A nanobody against a Flavobacterium acyltransferase

The surface this nanobody covers on a Flavobacterium acyltransferase is made of loops and short stretches of strand. Leucine, isoleucine and phenylalanine side chains form a hydrophobic patch, with asparagines and arginine around it. The target sequence may represent a single domain of the enzyme.

Target sequence: MEVQNKNSEIHIGNNVAISNAFSIECMTKVSIEDNVLIGHNCSLLDNDGHDLNIDKRRNGVVKSEPIHICQNVFLGSNVTVLKGVTIGENSIIGNGSIVTTNIPRNVIACGNPAKVVREL

Starting nanobody: QVQLQESGGGLVQPGGSLRLSCAASGSVSSTNLMGWYRQTPGNQRELVATIIGENNINYADSLKGRFTISRENAENTVYLQMNSLKPEDTAIYYCKYLDLSSPRLDDEYWGQGTQVTVSS

Backbone model:
Amino acid sequence: MEVQNKNSEIHIGNNVAISNAFSIECMTKVSIEDNVLIGHNCSLLDNDGHDLNIDKRRNGVVKSEPIHICQNVFLGSNVTVLKGVTIGENSIIGNGSIVTTNIPRNVIACGNPAKVVREL
Amino acid sequence: QVQLQESGGGLVQPGGSLRLSCAASGSVSSTNLMGWYRQTPGNQRELVATIIGENNINYADSLKGRFTISRENAENTVYLQMNSLKPEDTAIYYCKYLDLSSPRLDDEYWGQGTQVTVSS
């Protein structure tokens, strides 16, 4: 887990199980609540790494927004979660997904970008 | 292929209890979701409870406190303990199995259903 800012915060709840090669790149906040299960090679990135404006890419402001993984979430293997995403309670994210927007509670989502495929 | 064997349904008085069981056999994955859904006439199938492993547990909000789902040590059998049963719990109860190793999360199986009837 990598913390990019001295004022940044990582919270990990109880009974969280994390497989190999897990990465957090945190500039503001990443929270992982109780009973979350995380597969191999997952990445949580609460920031863009660079300013996305073509004129400012090298010298601009890096945007960050908190990530919140709610309780009982299951992340499959090779899942990437981008800045500002909340994944609602009990939801399941399929292997290989790129989660770019909020995921409601009690759903199954997968893909790049991840989409809800059905309710639990 | 996965086969599901349900048991434990029947007729019970209001306030009574039943315990449902569902055993999965065949090509059962090590990482799976199992659970219970129910259906009343004229309505869509609704979530009752799901479990991943032993302690990643989800209940429908309206059923919290009366029903308990359990599974021992990644066994291929799950149980639903139903207490304080009410006439509105009358339904066909279906076991569900979902292989969580599939990236599309579409390798799911359903039992044939077991009738639970609560009437005086």

The structures and effects described here are all computed, and none has been confirmed by experiment. Residues are numbered sequentially along each chain, without an antibody numbering scheme.

At the start, the binder's CDR2 lies against target L37 and F74 and hydrogen bonds to target N35, N72 and N90. CDR1 also reaches F74, while framework Y37 rests on target L120. CDR3 covers target F74, I92, G94 and I108 and meets target R118. Each design is made from the working design, the best so far, and is compared with it.

L105G, in CDR3, is predicted to weaken binding severely. The binder's leucine lies against target G94 and I108, and its backbone hydrogen bonds to target R118. With glycine, the nanobody can no longer be placed reliably on the target. Losing the hydrophobic side chain while making the loop more flexible probably removes an anchor.

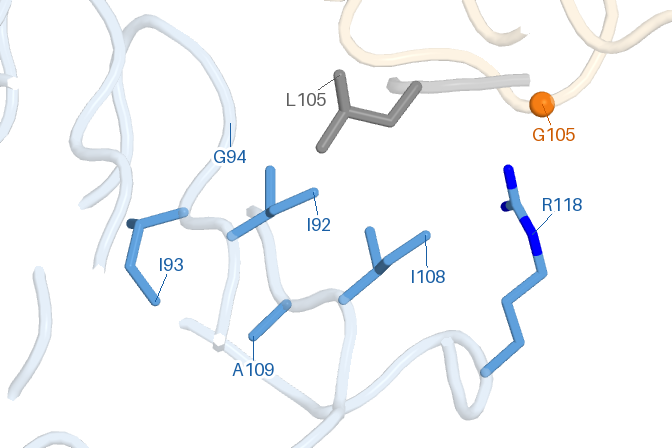
L105G laid onto the earlier pose near target G94, I108 and R118, with the old side chain gray, the new one orange and target residues blue. Each close-up shows one of several predicted models, with close polar atoms joined by dashes; some don't hold up in repeat predictions, and the text doesn't count them.

T31I, in CDR1, is expected to enhance affinity. Both threonine and isoleucine sit against target F74, so the partner is unchanged. Isoleucine replaces the hydroxyl with more hydrocarbon, which plausibly suits an aromatic ring better. This becomes the working design.

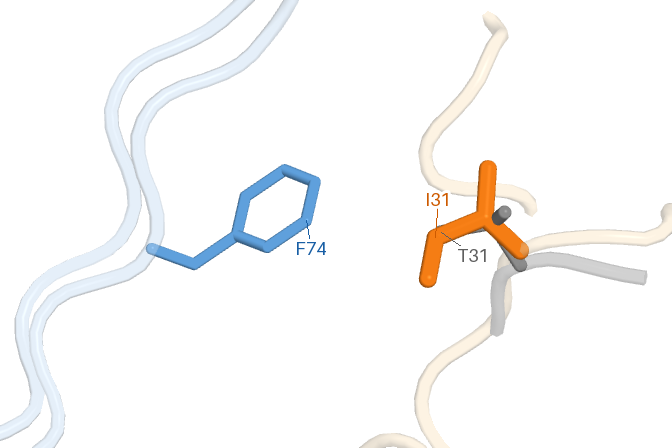
T31I beside target F74.

With N58T, in CDR2, the modelled interface improves. The asparagine contacts only target N90, including a hydrogen bond. Threonine keeps that bond and also hydrogen bonds to target N72 and leans on target L120. Its hydroxyl and methyl group seem well matched to a spot where polar and hydrophobic residues meet. Elsewhere, binder I52 reaches target I92, and framework D61 forms a salt bridge with target R105. The substitution is carried forward.

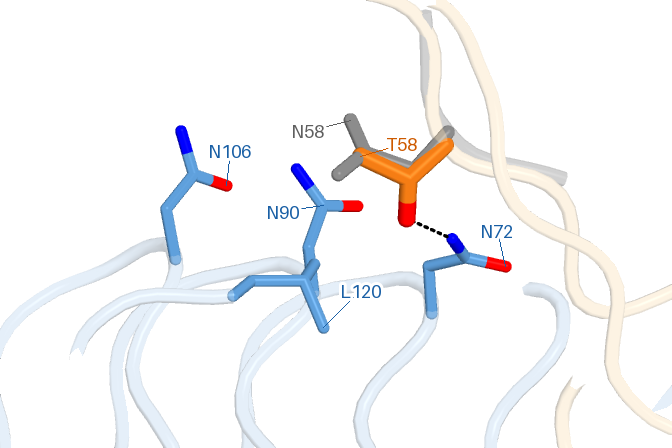
N58T among target N72, N90, N106 and L120.

G53E, also in CDR2, is predicted to destabilize the complex greatly. The glycine has no lasting contact with the target, yet the glutamate variant yields no dependable binding arrangement. A long, charged side chain may be hard to accommodate near the hydrophobic target L37, though there are no new contacts from which to judge.

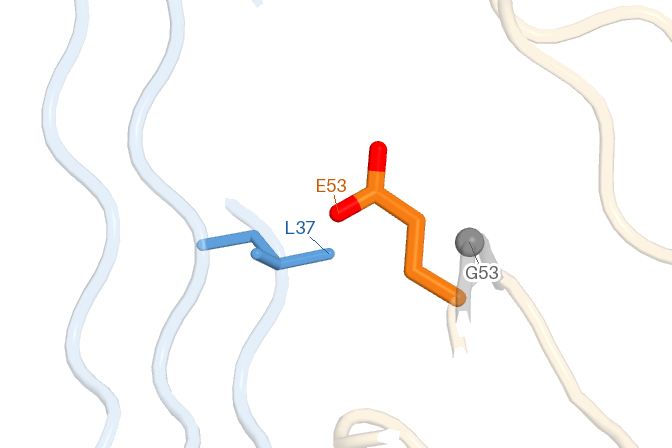
G53E laid onto the earlier pose, near target L37.

L33I, in CDR1, is predicted to be harmful. Leucine and isoleucine both only graze target I92 and L120, so the contacts do not explain the loss. Branching closer to the backbone may fit less well within the nanobody itself.

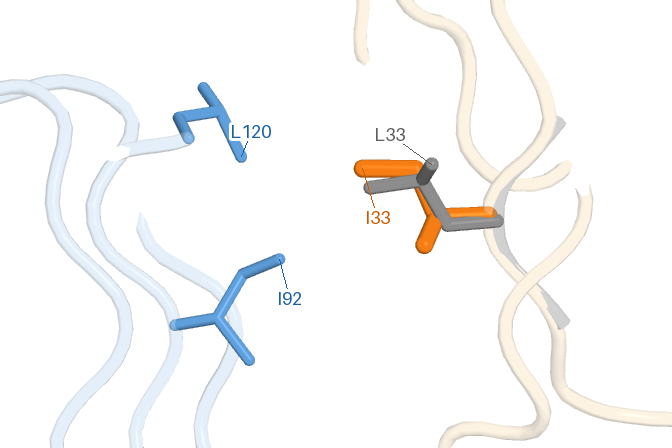
L33I near target I92 and L120.

L105K is expected to reduce affinity sharply. Lysine keeps neither the leucine's contacts with target G94 and I108 nor its backbone hydrogen bond to target R118, and the nanobody shifts position. Binder K96 moves away from the like charge of R118, but any relief is evidently too small to compensate. A positive side chain seems a poor match for a hydrophobic site beside an arginine.

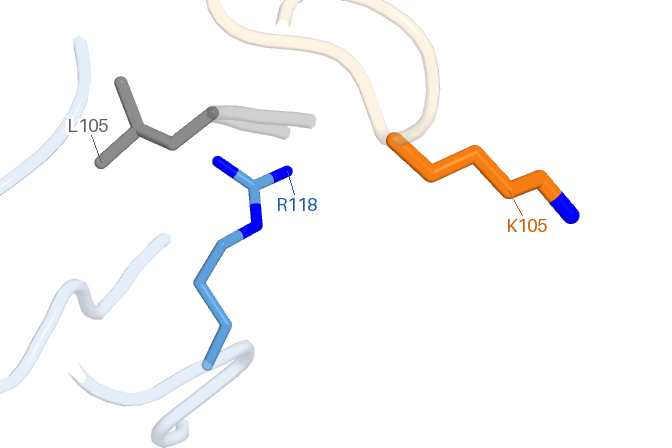
L105K near target R118, with the old binder laid onto the new pose.

G53T is predicted to strengthen binding. Where glycine offers no steady contact, threonine brushes target L37. Its neighbors in CDR2 also adjust: N55 settles against target N15 and N56 gains a further hydrogen bond to target N72, while I52 loses target I92. The benefit may come largely from reshaping the loop with a small, uncharged residue that fits where glutamate apparently does not. The working design now carries T31I+G53T+N58T.

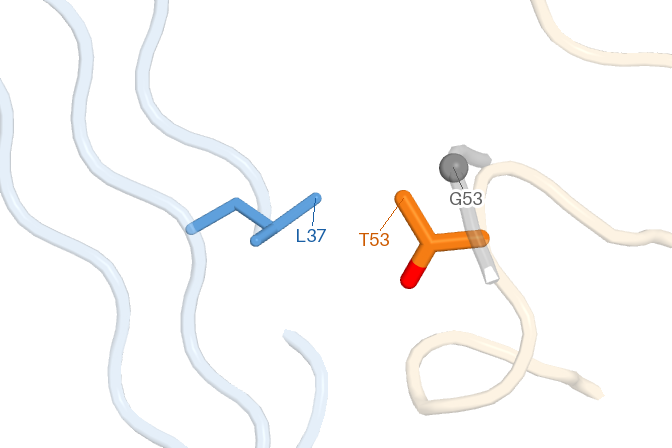
G53T beside target L37.

With L98W, in CDR3, the modelled interface deteriorates badly. Leucine makes only glancing contact with target I108 and R118, whereas tryptophan presses against both, and framework L47 reaches target L120. However, binder L100 loses target I92, and binder L105 loses its backbone hydrogen bond to R118. The large ring appears to gain its contacts by displacing the rest of the loop.

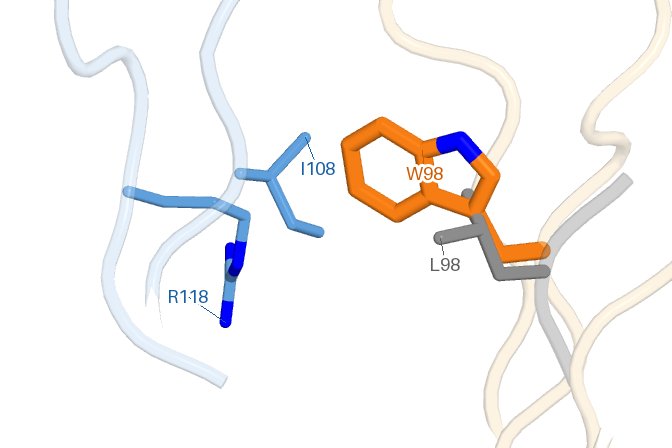
L98W against target I108 and R118.

L33K is predicted to weaken binding drastically. The leucine sits at the edge of contact with target I92 and L120, and with lysine no credible docking emerges. Placing a charge beside these hydrophobic residues is likely to be costly. Together with L33I, this suggests that both shape and chemistry matter here, despite the faint contact.

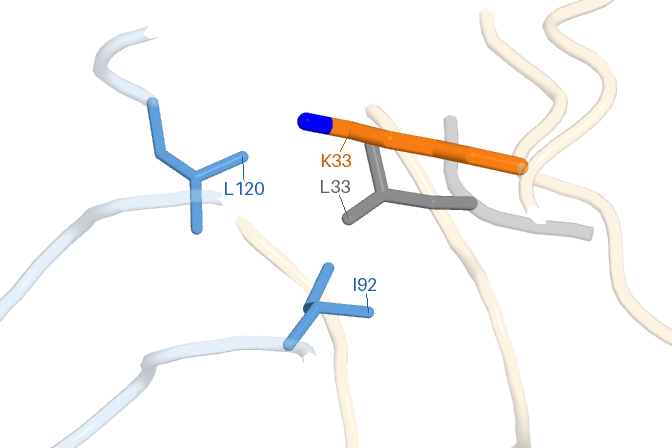
L33K near target I92 and L120.

L105Y is expected to reduce affinity, though less than glycine or lysine at this position. Tyrosine keeps the leucine's contacts with target G94, I108 and R118, extends to target F74, I92 and N95, and hydrogen bonds to N95. Binder L100 gains a backbone hydrogen bond to N95 but loses I92, and binder N56 loses a hydrogen bond to target N72. The ring probably supplies the hydrophobic bulk this site needs while crowding its neighbors, so broader contact brings no net gain.

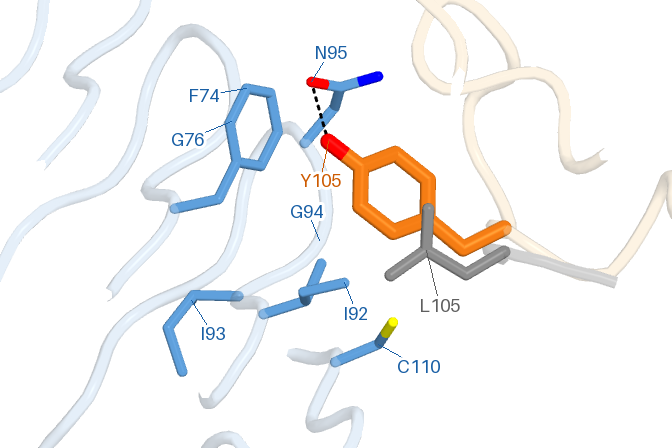
L105Y among target F74, I92, G94 and N95.

T58G is predicted to destabilize the complex. In the working design, the threonine hydrogen bonds to target N72 and rests against target N90 and L120. Glycine merely skims N72 and N90, and binder N56 also gives up a hydrogen bond to N72. The threonine side chain thus appears to make a contribution of its own.

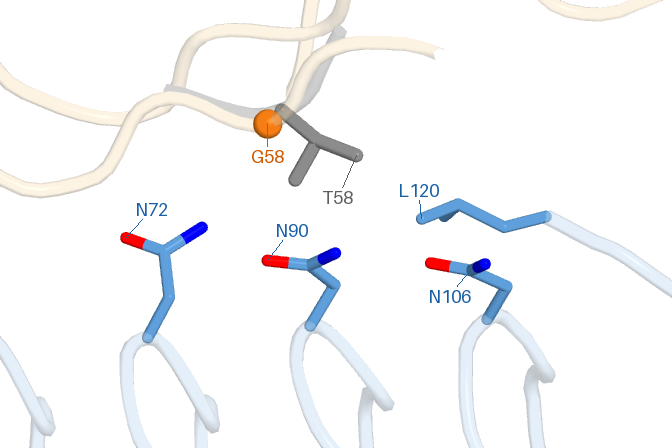
T58G near target N72, N90, N106 and L120.

T58N, which restores the starting residue, is also predicted to be harmful. Asparagine hydrogen bonds to target N90 but lacks the threonine's contacts with target N72 and L120, and the salt bridge between binder D61 and target R105 disappears. This mirrors N58T and shows that the preference for threonine holds with G53T present.

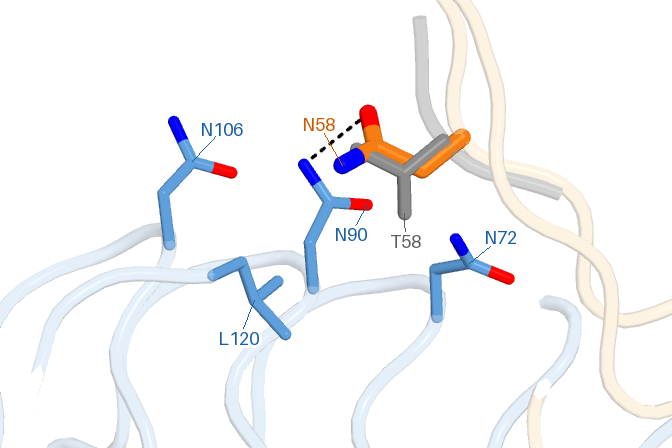
T58N among target N72, N90, N106 and L120.

S101T, in CDR3, is predicted to be harmless, with no clear benefit. Serine and threonine both hydrogen bond to target N95 through the binder's backbone, which is probably why an extra methyl group matters little. The working design keeps serine.

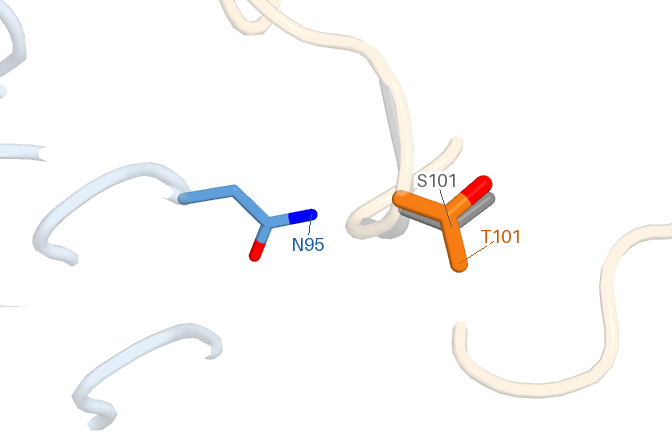
S101T beside target N95.

S102G leaves the expected affinity about the same. Serine has no steady partner on the target, and glycine comes just within reach of target N95. Binder N56 loses a hydrogen bond to target N72 and binder L100 loses target I92, without evident cost. Those losses alone are therefore unlikely to explain the harm predicted for earlier designs. The substitution is not kept.

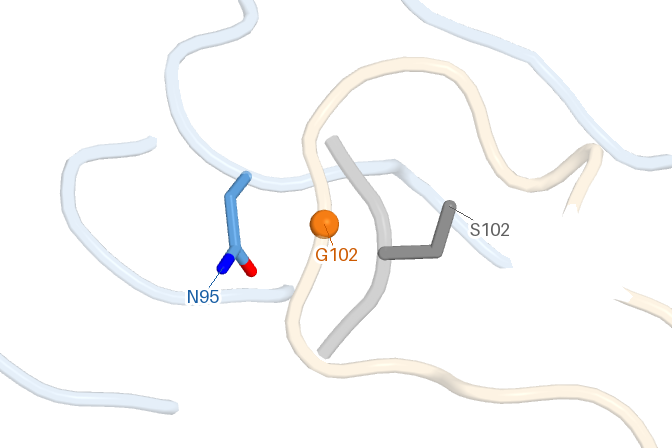
S102G near target N95.

E108Q, in CDR3, is predicted to weaken binding. The binder's glutamate forms a salt bridge with target R118, whereas glutamine hardly meets the arginine. Since the two side chains are similar in size, the missing negative charge is the likely cause.

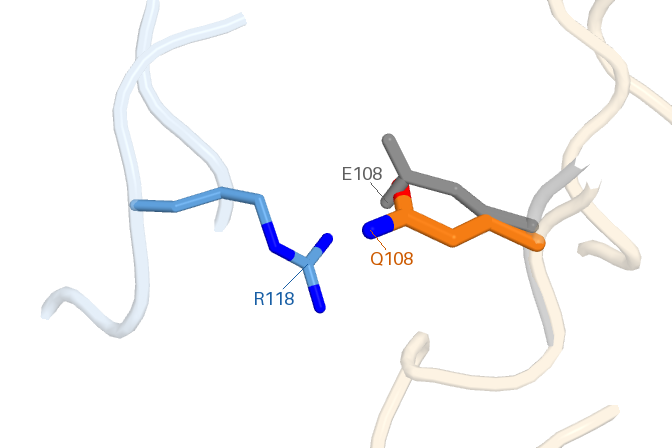
E108Q beside target R118.

With T58Q, the modelled interface deteriorates markedly. Glutamine stays against target N90 and hydrogen bonds to target N106, but abandons the threonine's contacts with target N72 and L120. Binder N56 loses its hydrogen bond to the backbone of N72, the salt bridge from binder D61 to target R105 breaks, and binder K96 moves away from target R118. The longer side chain seems to unseat CDR2, with effects that reach across the interface.

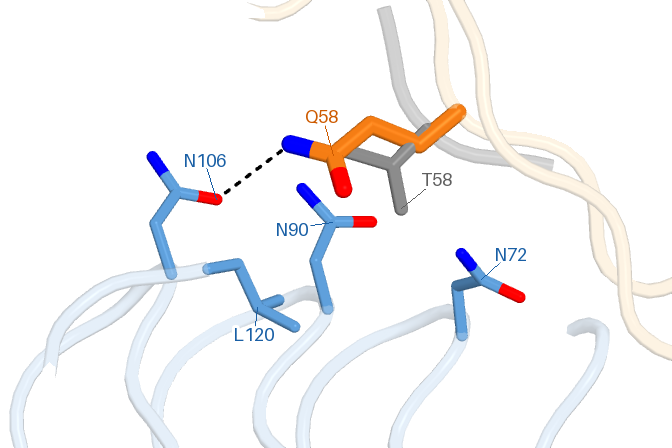
T58Q among target N72, N90, N106 and L120.

P103Q, in CDR3, is predicted to leave binding essentially unchanged. Proline lightly touches target N95, and glutamine does the same while also grazing target C110. Binder N56 again loses a hydrogen bond to target N72 with little consequence. This looks like a peripheral position, and the proline stays.

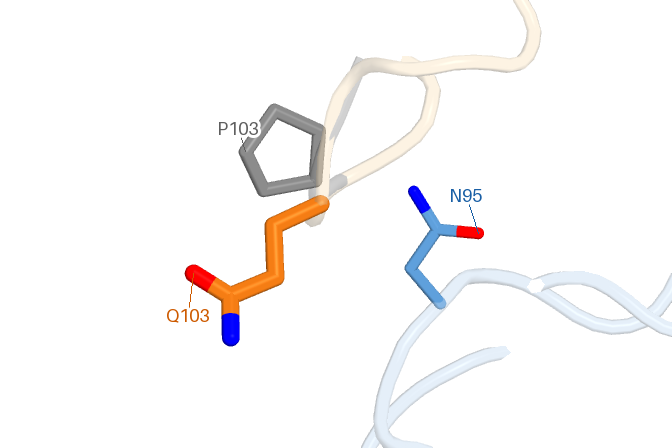
P103Q near target N95.

The best design overall is T31I+G53T+N58T, which is predicted to bind far more strongly than the starting nanobody.

Final nanobody: QVQLQESGGGLVQPGGSLRLSCAASGSVSSINLMGWYRQTPGNQRELVATIITENNITYADSLKGRFTISRENAENTVYLQMNSLKPEDTAIYYCKYLDLSSPRLDDEYWGQGTQVTVSS

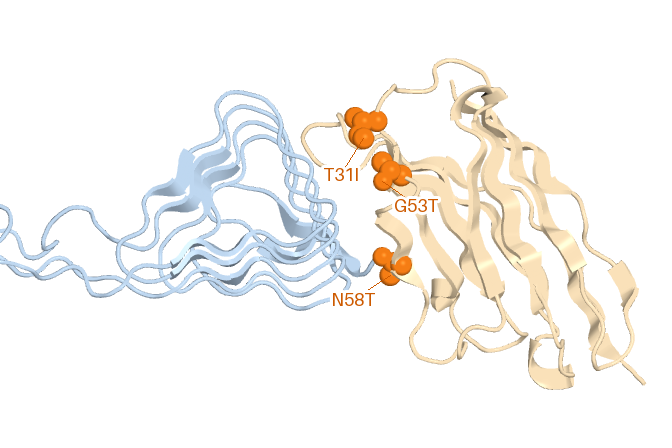
The final complex, with the target pale blue, the binder pale orange and the side chains that differ from the start shown as orange spheres.

Against this target, the predictions favor medium-sized aliphatic side chains over the hydrophobic patch. Binder I31, I52 and L100 surround target F74, with isoleucine preferred to threonine at position 31. Binder L105, against target G94 and I108, is preferred to smaller, charged and aromatic alternatives. Leucine is also favored at binder positions 33 and 98, although it makes little direct contact at either.

In CDR2, the predictions favor compact threonines: at position 53 beside target L37, and at position 58 between target N72, N90 and L120. Binder N56 and I57 supply hydrogen bonds around target N35 and N72. Acidic residues face the arginines, with binder E108 preferred to glutamine at target R118 and binder D61 pairing with target R105, though D61 itself is untested. Binder positions 101 to 103 tolerate the substitutions tried but gain nothing from them.

The changes to avoid, as modelled, are lysine at binder position 33 or 105, glutamate at 53, glycine at 58 or 105, a longer side chain such as glutamine at 58, and large rings at 98 or 105, where added contacts come at the expense of the existing fit.